# Fitting an antibody to a PA4642 family protein

The target, a PA4642 family protein from Kistimonas: MNKKDKQKVIGETLSNEQLKTFLTLEPADHTHPDYHILLRAYRALTAENFARFLHFFVEEGKNLQAPGPDQGTIADLVSQHKQSADYLKALQTLSSS

The starting antibody Fv: VH: EVQLVESGGGLVQPGKSLKLSCEASGFTFSKYNMHWVRQAPGRGLESVAYINFKSSSIKYADAVKGRFTVSRDNAKNLLFLQMNILKSEDTAMYYCARQNVLVLYWGQGTMVTVSS VL: DIQMTQSPSSLPASLGDRVTINCQASQDISDTLNWYQQKPGKAPKLLIYYADSLADGVPSRFSGSGSGRDSSFTISSLESEDIGSYYCQQLKNGRATFGPGTKLEIK

Here is the predicted structure of the unmutated complex.
Amino acid sequence: MNKKDKQKVIGETLSNEQLKTFLTLEPADHTHPDYHILLRAYRALTAENFARFLHFFVEEGKNLQAPGPDQGTIADLVSQHKQSADYLKALQTLSSS
Amino acid sequence: EVQLVESGGGLVQPGKSLKLSCEASGFTFSKYNMHWVRQAPGRGLESVAYINFKSSSIKYADAVKGRFTVSRDNAKNLLFLQMNILKSEDTAMYYCARQNVLVLYWGQGTMVTVSS
Amino acid sequence: DIQMTQSPSSLPASLGDRVTINCQASQDISDTLNWYQQKPGKAPKLLIYYADSLADGVPSRFSGSGSGRDSSFTISSLESEDIGSYYCQQLKNGRATFGPGTKLEIK
Repeated sequence: MNKKDKQKVIGETLSNEQLKTFLTLEPADHTHPDYHILLRAYRALTAENFARFLHFFVEEGKNLQAPGPDQGTIADLVSQHKQSADYLKALQTLSSS
Repeated sequence: EVQLVESGGGLVQPGKSLKLSCEASGFTFSKYNMHWVRQAPGRGLESVAYINFKSSSIKYADAVKGRFTVSRDNAKNLLFLQMNILKSEDTAMYYCARQNVLVLYWGQGTMVTVSS
Repeated sequence: DIQMTQSPSSLPASLGDRVTINCQASQDISDTLNWYQQKPGKAPKLLIYYADSLADGVPSRFSGSGSGRDSSFTISSLESEDIGSYYCQQLKNGRATFGPGTKLEIK
């Protein structure tokens, strides 16, 4: 088991190319592709890297409001978790236009 | 500049219908989930209806369920609220609101008065 | 559904006062609580989002805090332009719920 799946590591910085690989992820089911990408990025990235990733996500024209299986957005999922405030703030920043 | 402009309010008798419109500009309307929120004179804010960006998820307050219908025309940047069987307790300022993540940005509202 | 309460309902205060408004949710909403100001005859305006972040253009005399079920909103030194009503709000799965409001008046 990899102990670093959701662990934040001081000093860890991903390259732009590593971040952009999330844009190619595809769901195995009927999940909306944009929601799937957001979920996978949220689960894998620190809030700092997630914020950087969101710039590429929006630049590609993908939709931050994409519905998940329960028709909620990624923000609805993230808001249920403690210590996710920086992720919500990252989402908020990118949705301001 | 982001703008939400509501219209279609007015004075109507109980039991009649009105259709409200909200025209959006300055942003990509088809990417945003939208809300109708109302405020009776001297009262607080009350959610009325929700519709997601592609109309695949729609929700209503219990007080209006079965009487009101929210819809949108993404090609024309329009949000609608069809209000049927109006009651005096529906008297309120009706606001169109754009959902940004978990916050709301508001139009200026349109007043609906239901009175004999 | 999440129920929101807010206290006080009416708040007369003097210029320069420190003013605090409290909001409580019926269940844990983490730090997703927002605060809106509504001046008479105007639409609500976002002041604080996600408990403690200032919206663009909002003066630093406004602040917020809280998590879980309890949140507060503070004006550090009341100014005459702050007259109006204040609402806390949360949003989950398309359902927005508002506190009943606090009417802030200069005495």

The site spans helices and loops near the target's C-terminus. The heavy chain meets the target loop around Gln65 and the helix carrying Leu91 and Gln92, while the light chain covers target Asp76, Ser79, Leu88 and Lys89. Numbering runs sequentially along each chain. All structures here are computer models, and all binding effects are predicted from them rather than measured.

## 1. Heavy Lys31His

When heavy Lys31His enters the starting design, predicted binding declines sharply. The lysine hydrogen-bonds to the backbone of target Gly61 and rests against Asn63. The candidate cannot be placed reliably, leaving the cause unclear, and the start remains the current lead.

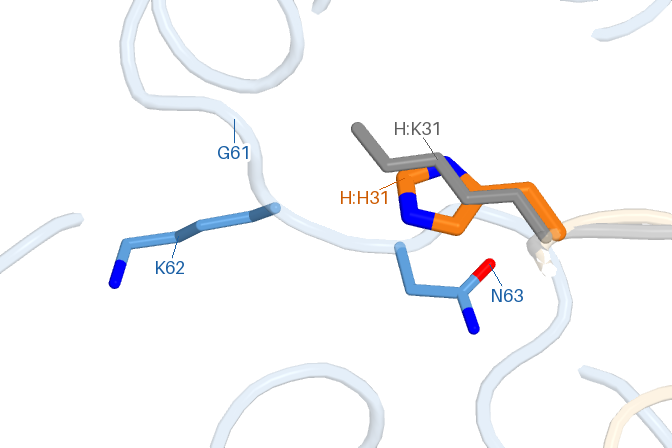
Heavy Lys31His, with the old side chain in gray, the new in orange, and target Gly61, Lys62 and Asn63 in blue. Each close-up shows one of several predicted models, with close polar atoms joined by dashes; some don't hold up in repeat predictions, and the text doesn't count them.

## 2. Light Ser53Trp + Asn93Arg

The sequence containing light Ser53Trp + Asn93Arg is predicted to bind more loosely and is dropped. Light Ser53 grazes target Lys89, while light Asn93 lies against target Asp76, bonding through its own backbone. Both replacements add bulk, but without a dependable model neither can be blamed.

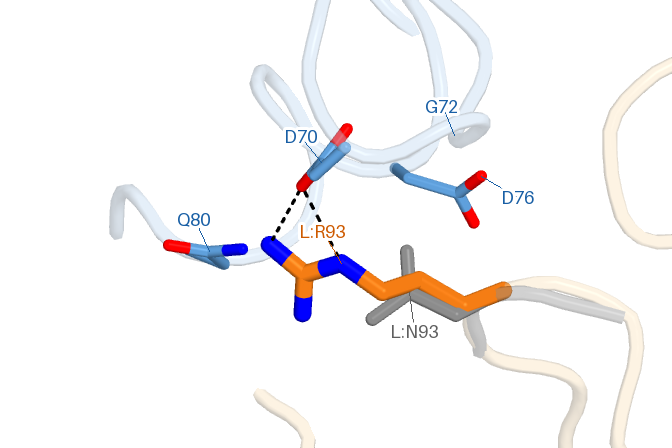
Light Asn93Arg near target Asp70, Gly72, Asp76 and Gln80.

## 3. Heavy Gln99Asp + light Tyr49Asn

The computed affinity with heavy Gln99Asp + light Tyr49Asn trails the current lead's by far. Heavy Gln99's backbone bonds to target Gln65, and light Tyr49, a framework residue, leans on target Gln92. Shorter side chains might undermine that support, though the candidate's placement is uncertain.

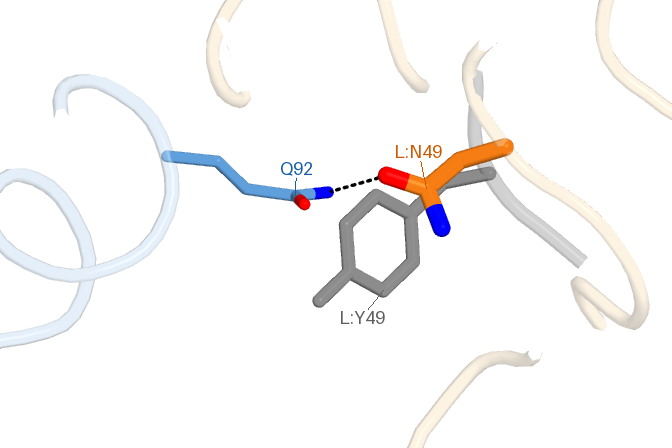
Light Tyr49Asn beside target Gln92.

## 4. Heavy Tyr32Gly + Tyr105Phe

Heavy Tyr32Gly + Tyr105Phe is expected to leave binding about unchanged, so the current lead stays. Glycine gives up a hydrogen bond to target Ser95's backbone, and heavy Asn33 stops packing against target Gln65, suggesting these contacts are dispensable here. Either ring at heavy 105 only brushes target Gln92.

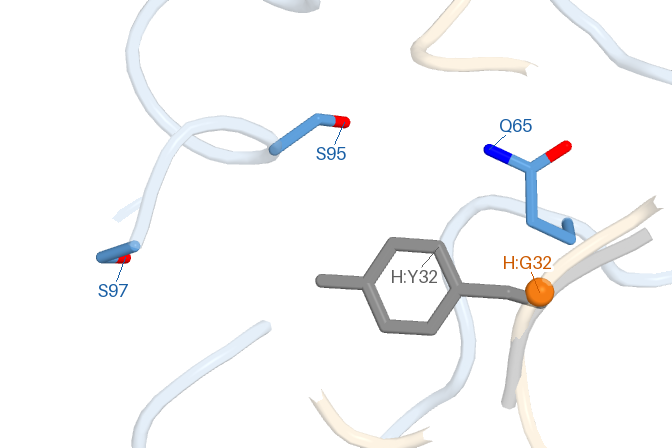
Heavy Tyr32Gly with target Gln65, Ser95 and Ser97.

## 5. Heavy Asn52Tyr + light Asn93Asp

Introduced into the current lead, heavy Asn52Tyr + light Asn93Asp produces a large predicted loss, with no trustworthy bound structure. Heavy Asn52 hardly reaches target Gln71, whereas light Asn93 sits against target Asp76. Aspartate could repel that acid, or tyrosine could crowd its loop.

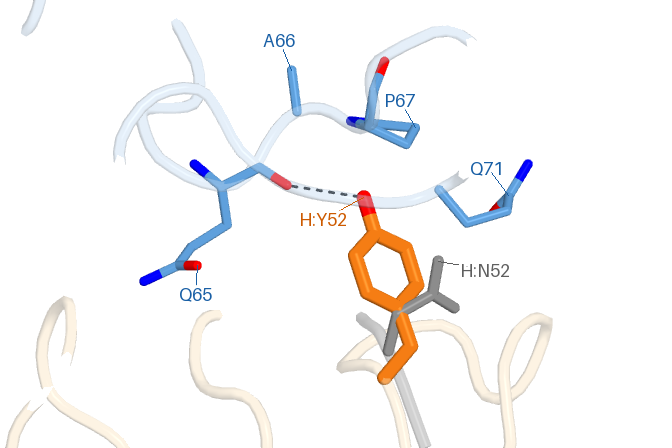
Heavy Asn52Tyr near target Gln65, Ala66, Pro67 and Gln71.

## 6. Heavy Tyr32Arg

The modelled interface with heavy Tyr32Arg is likely about as good as the current lead's. Arginine reproduces tyrosine's hydrogen bond to the backbone of target Ser95, against which heavy Asn100 now packs. It looks like an even trade and is not kept.

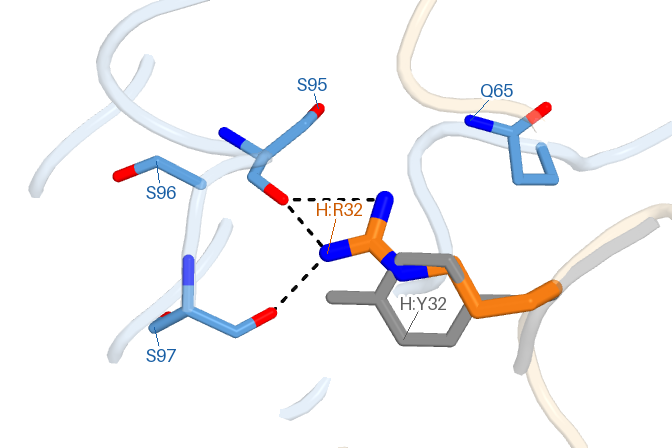
Heavy Tyr32Arg with target Gln65, Ser95, Ser96 and Ser97.

## 7. Heavy Gln99Leu + Asn100Gln

When heavy Gln99Leu + Asn100Gln is introduced, predicted binding falls steeply. The original pair bonds to target Gln65 and the Ser95 backbone, respectively. Changing both may distort the third heavy-chain binding loop, but no reliable arrangement emerges to confirm this.

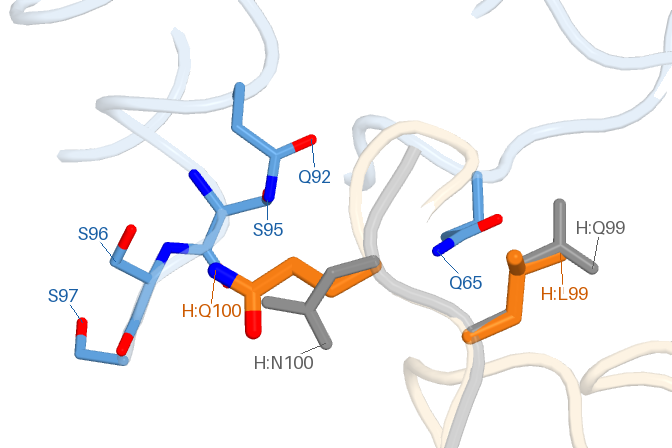
Heavy Gln99Leu + Asn100Gln laid onto the earlier design's pose, near target Gln65, Gln92 and Ser95.

## 8. Heavy Ser57Tyr + light Ser53Tyr

The sequence containing heavy Ser57Tyr + light Ser53Tyr is predicted to bind more tightly and becomes the current lead. Heavy Tyr57 keeps serine's contact with target Gln71. Light Tyr53 turns a glancing touch into packing against target Ala85 and Lys89, plus a hydrogen bond to Asp86. Light Tyr49 also engages target Lys89, although heavy Asn33 loses its packing against target Gln65. The rings plausibly fill space serine cannot, but their contributions are not separated.

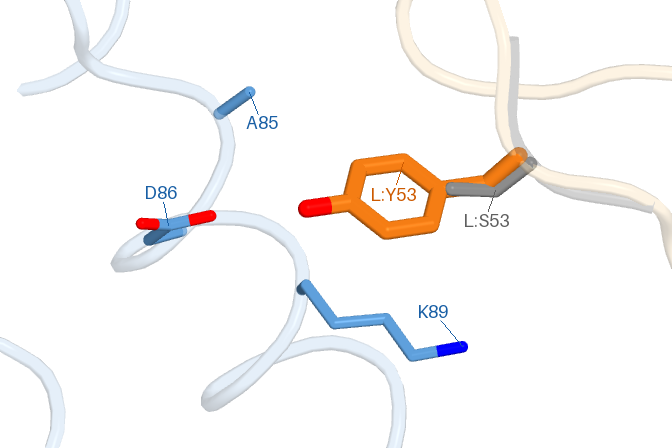
Light Ser53Tyr beside target Ala85, Asp86 and Lys89.

## 9. Light Asn93Tyr

The predicted affinity conferred by light Asn93Tyr exceeds the current lead's, and the substitution carries forward. Tyrosine preserves the packing and backbone hydrogen bond with target Asp76, then extends over target Asp70 and Gly72 and hydrogen-bonds to Asp70 and Gln80. A neutral ring with a hydroxyl tip seems well suited to this acidic patch, and here the credit belongs to one substitution.

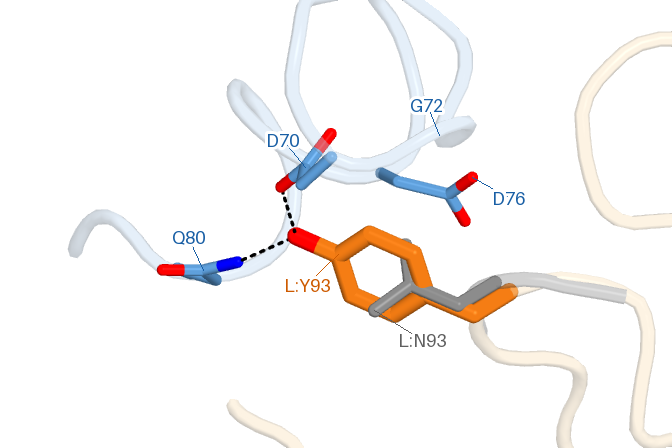
Light Asn93Tyr among target Asp70, Gly72, Asp76 and Gln80.

## 10. Heavy Lys31His + light Ser30Asn

Heavy Lys31His + light Ser30Asn is expected to strengthen the complex, and both are kept. Heavy Lys31 by now only skims the target, whereas histidine packs against target Asn63 and bonds to it through its backbone. Light Asn30 trades serine's bond to target His81's backbone for bonds to Lys82 and the Ser79 and Gln80 backbones. Light Asp31 lets go of target Ser84 and Ala85.

Heavy Lys31His fares badly alone in candidate 1, so either its surroundings now suit it or light Asn30 outweighs its cost.

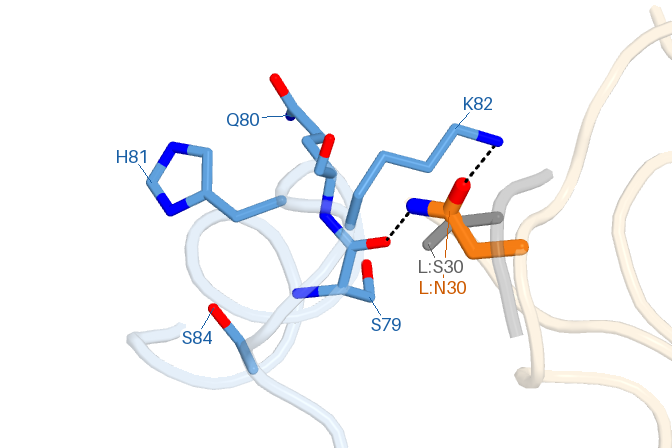
Light Ser30Asn near target Ser79, Gln80, His81 and Lys82.

## 11. Heavy Gln99Leu + light Tyr53Glu

Added to the current lead, heavy Gln99Leu + light Tyr53Glu produces a large loss in computed binding. Glutamate retains the packing against target Lys89 and adds a salt bridge, while leucine's backbone bonds to target Gln65. However, light Tyr49 stops packing against target Lys89, and light Asn30 loses its bond to target Gln80. A charge pair may not replace an aromatic surface, or leucine, shared with candidate 7, may be responsible.

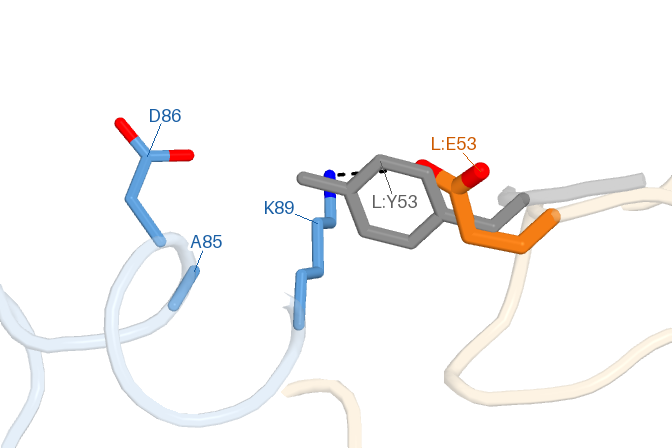
Light Tyr53Glu beside target Ala85, Asp86 and Lys89.

## 12. Heavy Tyr32Arg

With heavy Tyr32Arg in this newer background, the modelled interface again roughly equals the current lead's. Arginine replaces faint contacts with hydrogen bonds to the target Ser95 and Ser97 backbones, while heavy Asn100 swaps its bond to target Gln92 for one to Ser95. Bonds to a possibly flexible tail may be worth little. Tyrosine stays.

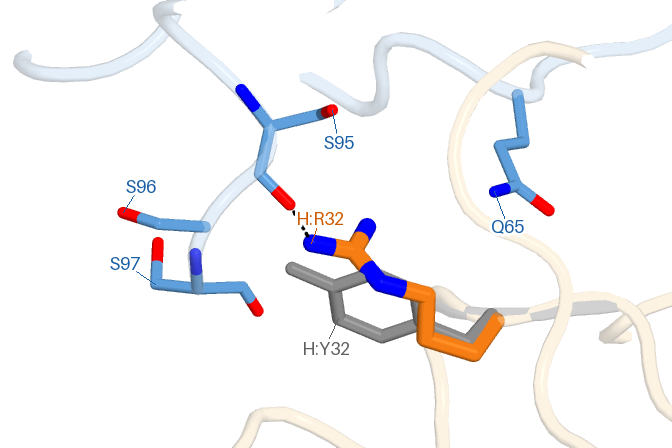
Heavy Tyr32Arg near target Gln65, Ser95, Ser96 and Ser97.

## 13. Heavy Arg98Thr + light Tyr93Gln

When heavy Arg98Thr + light Tyr93Gln is introduced, predicted binding drops sharply. Glutamine still bonds to target Asp70 and Asp76, but loses the Gln80 bond and the ring's cover over Asp70 and Gly72. Heavy Arg98 scarcely meets the target and threonine makes no steady contact, yet nearby heavy Asn100 loses its bond to target Gln92. Either substitution could contribute.

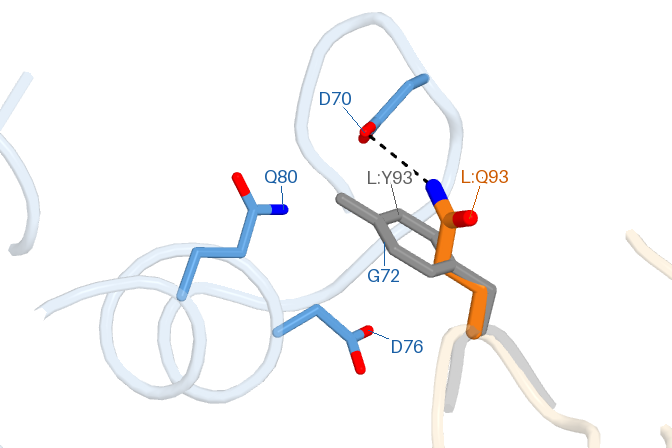
Light Tyr93Gln among target Asp70, Gly72, Asp76 and Gln80.

## 14. Heavy Ser56Arg + Asn100His

The sequence containing heavy Ser56Arg + Asn100His is predicted to bind more tightly and takes over as the current lead. Where asparagine offers a backbone bond to target Gln92, histidine packs against that residue and bonds to the target Gln92 and Leu94 backbones. Heavy Phe53, Tyr57 and Val103 gain packing, though light Asn30 loses bonds. Heavy Arg56 makes no lasting target contact, so histidine seems the likelier contributor, but it is not tested alone.

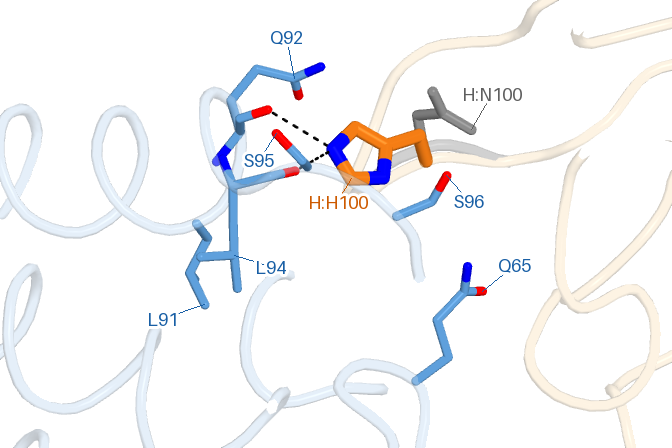
Heavy Asn100His near target Leu91, Gln92, Leu94 and Ser95.

## 15. Light Tyr50Phe

The computed affinity with light Tyr50Phe roughly equals that of the current lead, which stays. Phenylalanine keeps the packing against target Leu88 and Gln92 but loses the hydrogen bond to Gln92, and light Tyr49 slips off target Lys89. The ring appears to matter more than its hydroxyl.

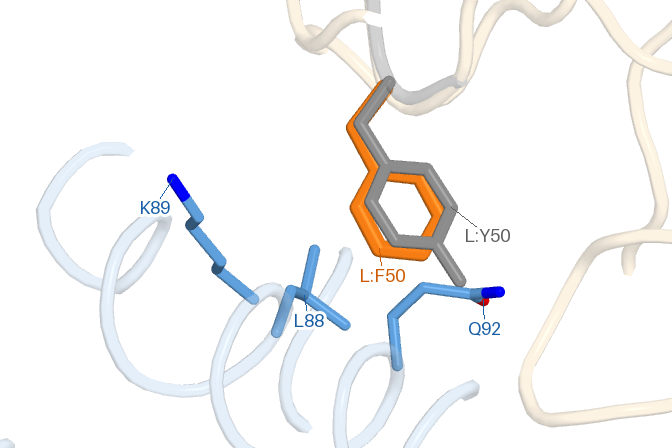
Light Tyr50Phe beside target Leu88, Lys89 and Gln92.

## What this target wants

Candidate 14 is the best design overall, with far better predicted binding than the start. It carries heavy Lys31His + Ser56Arg + Ser57Tyr + Asn100His and light Ser30Asn + Ser53Tyr + Asn93Tyr.

Its sequence: VH: EVQLVESGGGLVQPGKSLKLSCEASGFTFSHYNMHWVRQAPGRGLESVAYINFKSRYIKYADAVKGRFTVSRDNAKNLLFLQMNILKSEDTAMYYCARQHVLVLYWGQGTMVTVSS VL: DIQMTQSPSSLPASLGDRVTINCQASQDINDTLNWYQQKPGKAPKLLIYYADYLADGVPSRFSGSGSGRDSSFTISSLESEDIGSYYCQQLKYGRATFGPGTKLEIK

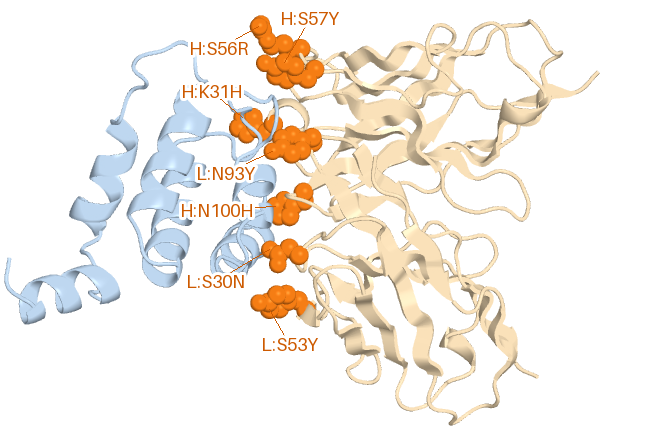
The final complex, with the target pale blue, the antibody pale orange and side chains that differ from the start as orange spheres.

The predictions favor rings that pack, often while also hydrogen-bonding. The clearest case is tyrosine at light 93, against target Asp70, Asp76 and Gln80. Aromatics at light 49, 50 and 53 cover the target helix from Leu88 to Gln92, joined by heavy His100 and the hydrophobic heavy Val101, Leu102 and Val103. Heavy Phe53 and Tyr57 cover the loop around target Pro67, while the small, polar light Asn30 reaches the backbone near target Ser79.

Heavy 32 tolerates very different side chains, and light 50 can spare its hydroxyl. Although the evidence comes from paired substitutions, the predictions favor keeping heavy Asn52, Arg98 and Gln99, avoiding charged residues or glutamine at light 93, and not trading the tyrosines at light 49 and 53 for smaller polar side chains, even to gain a salt bridge.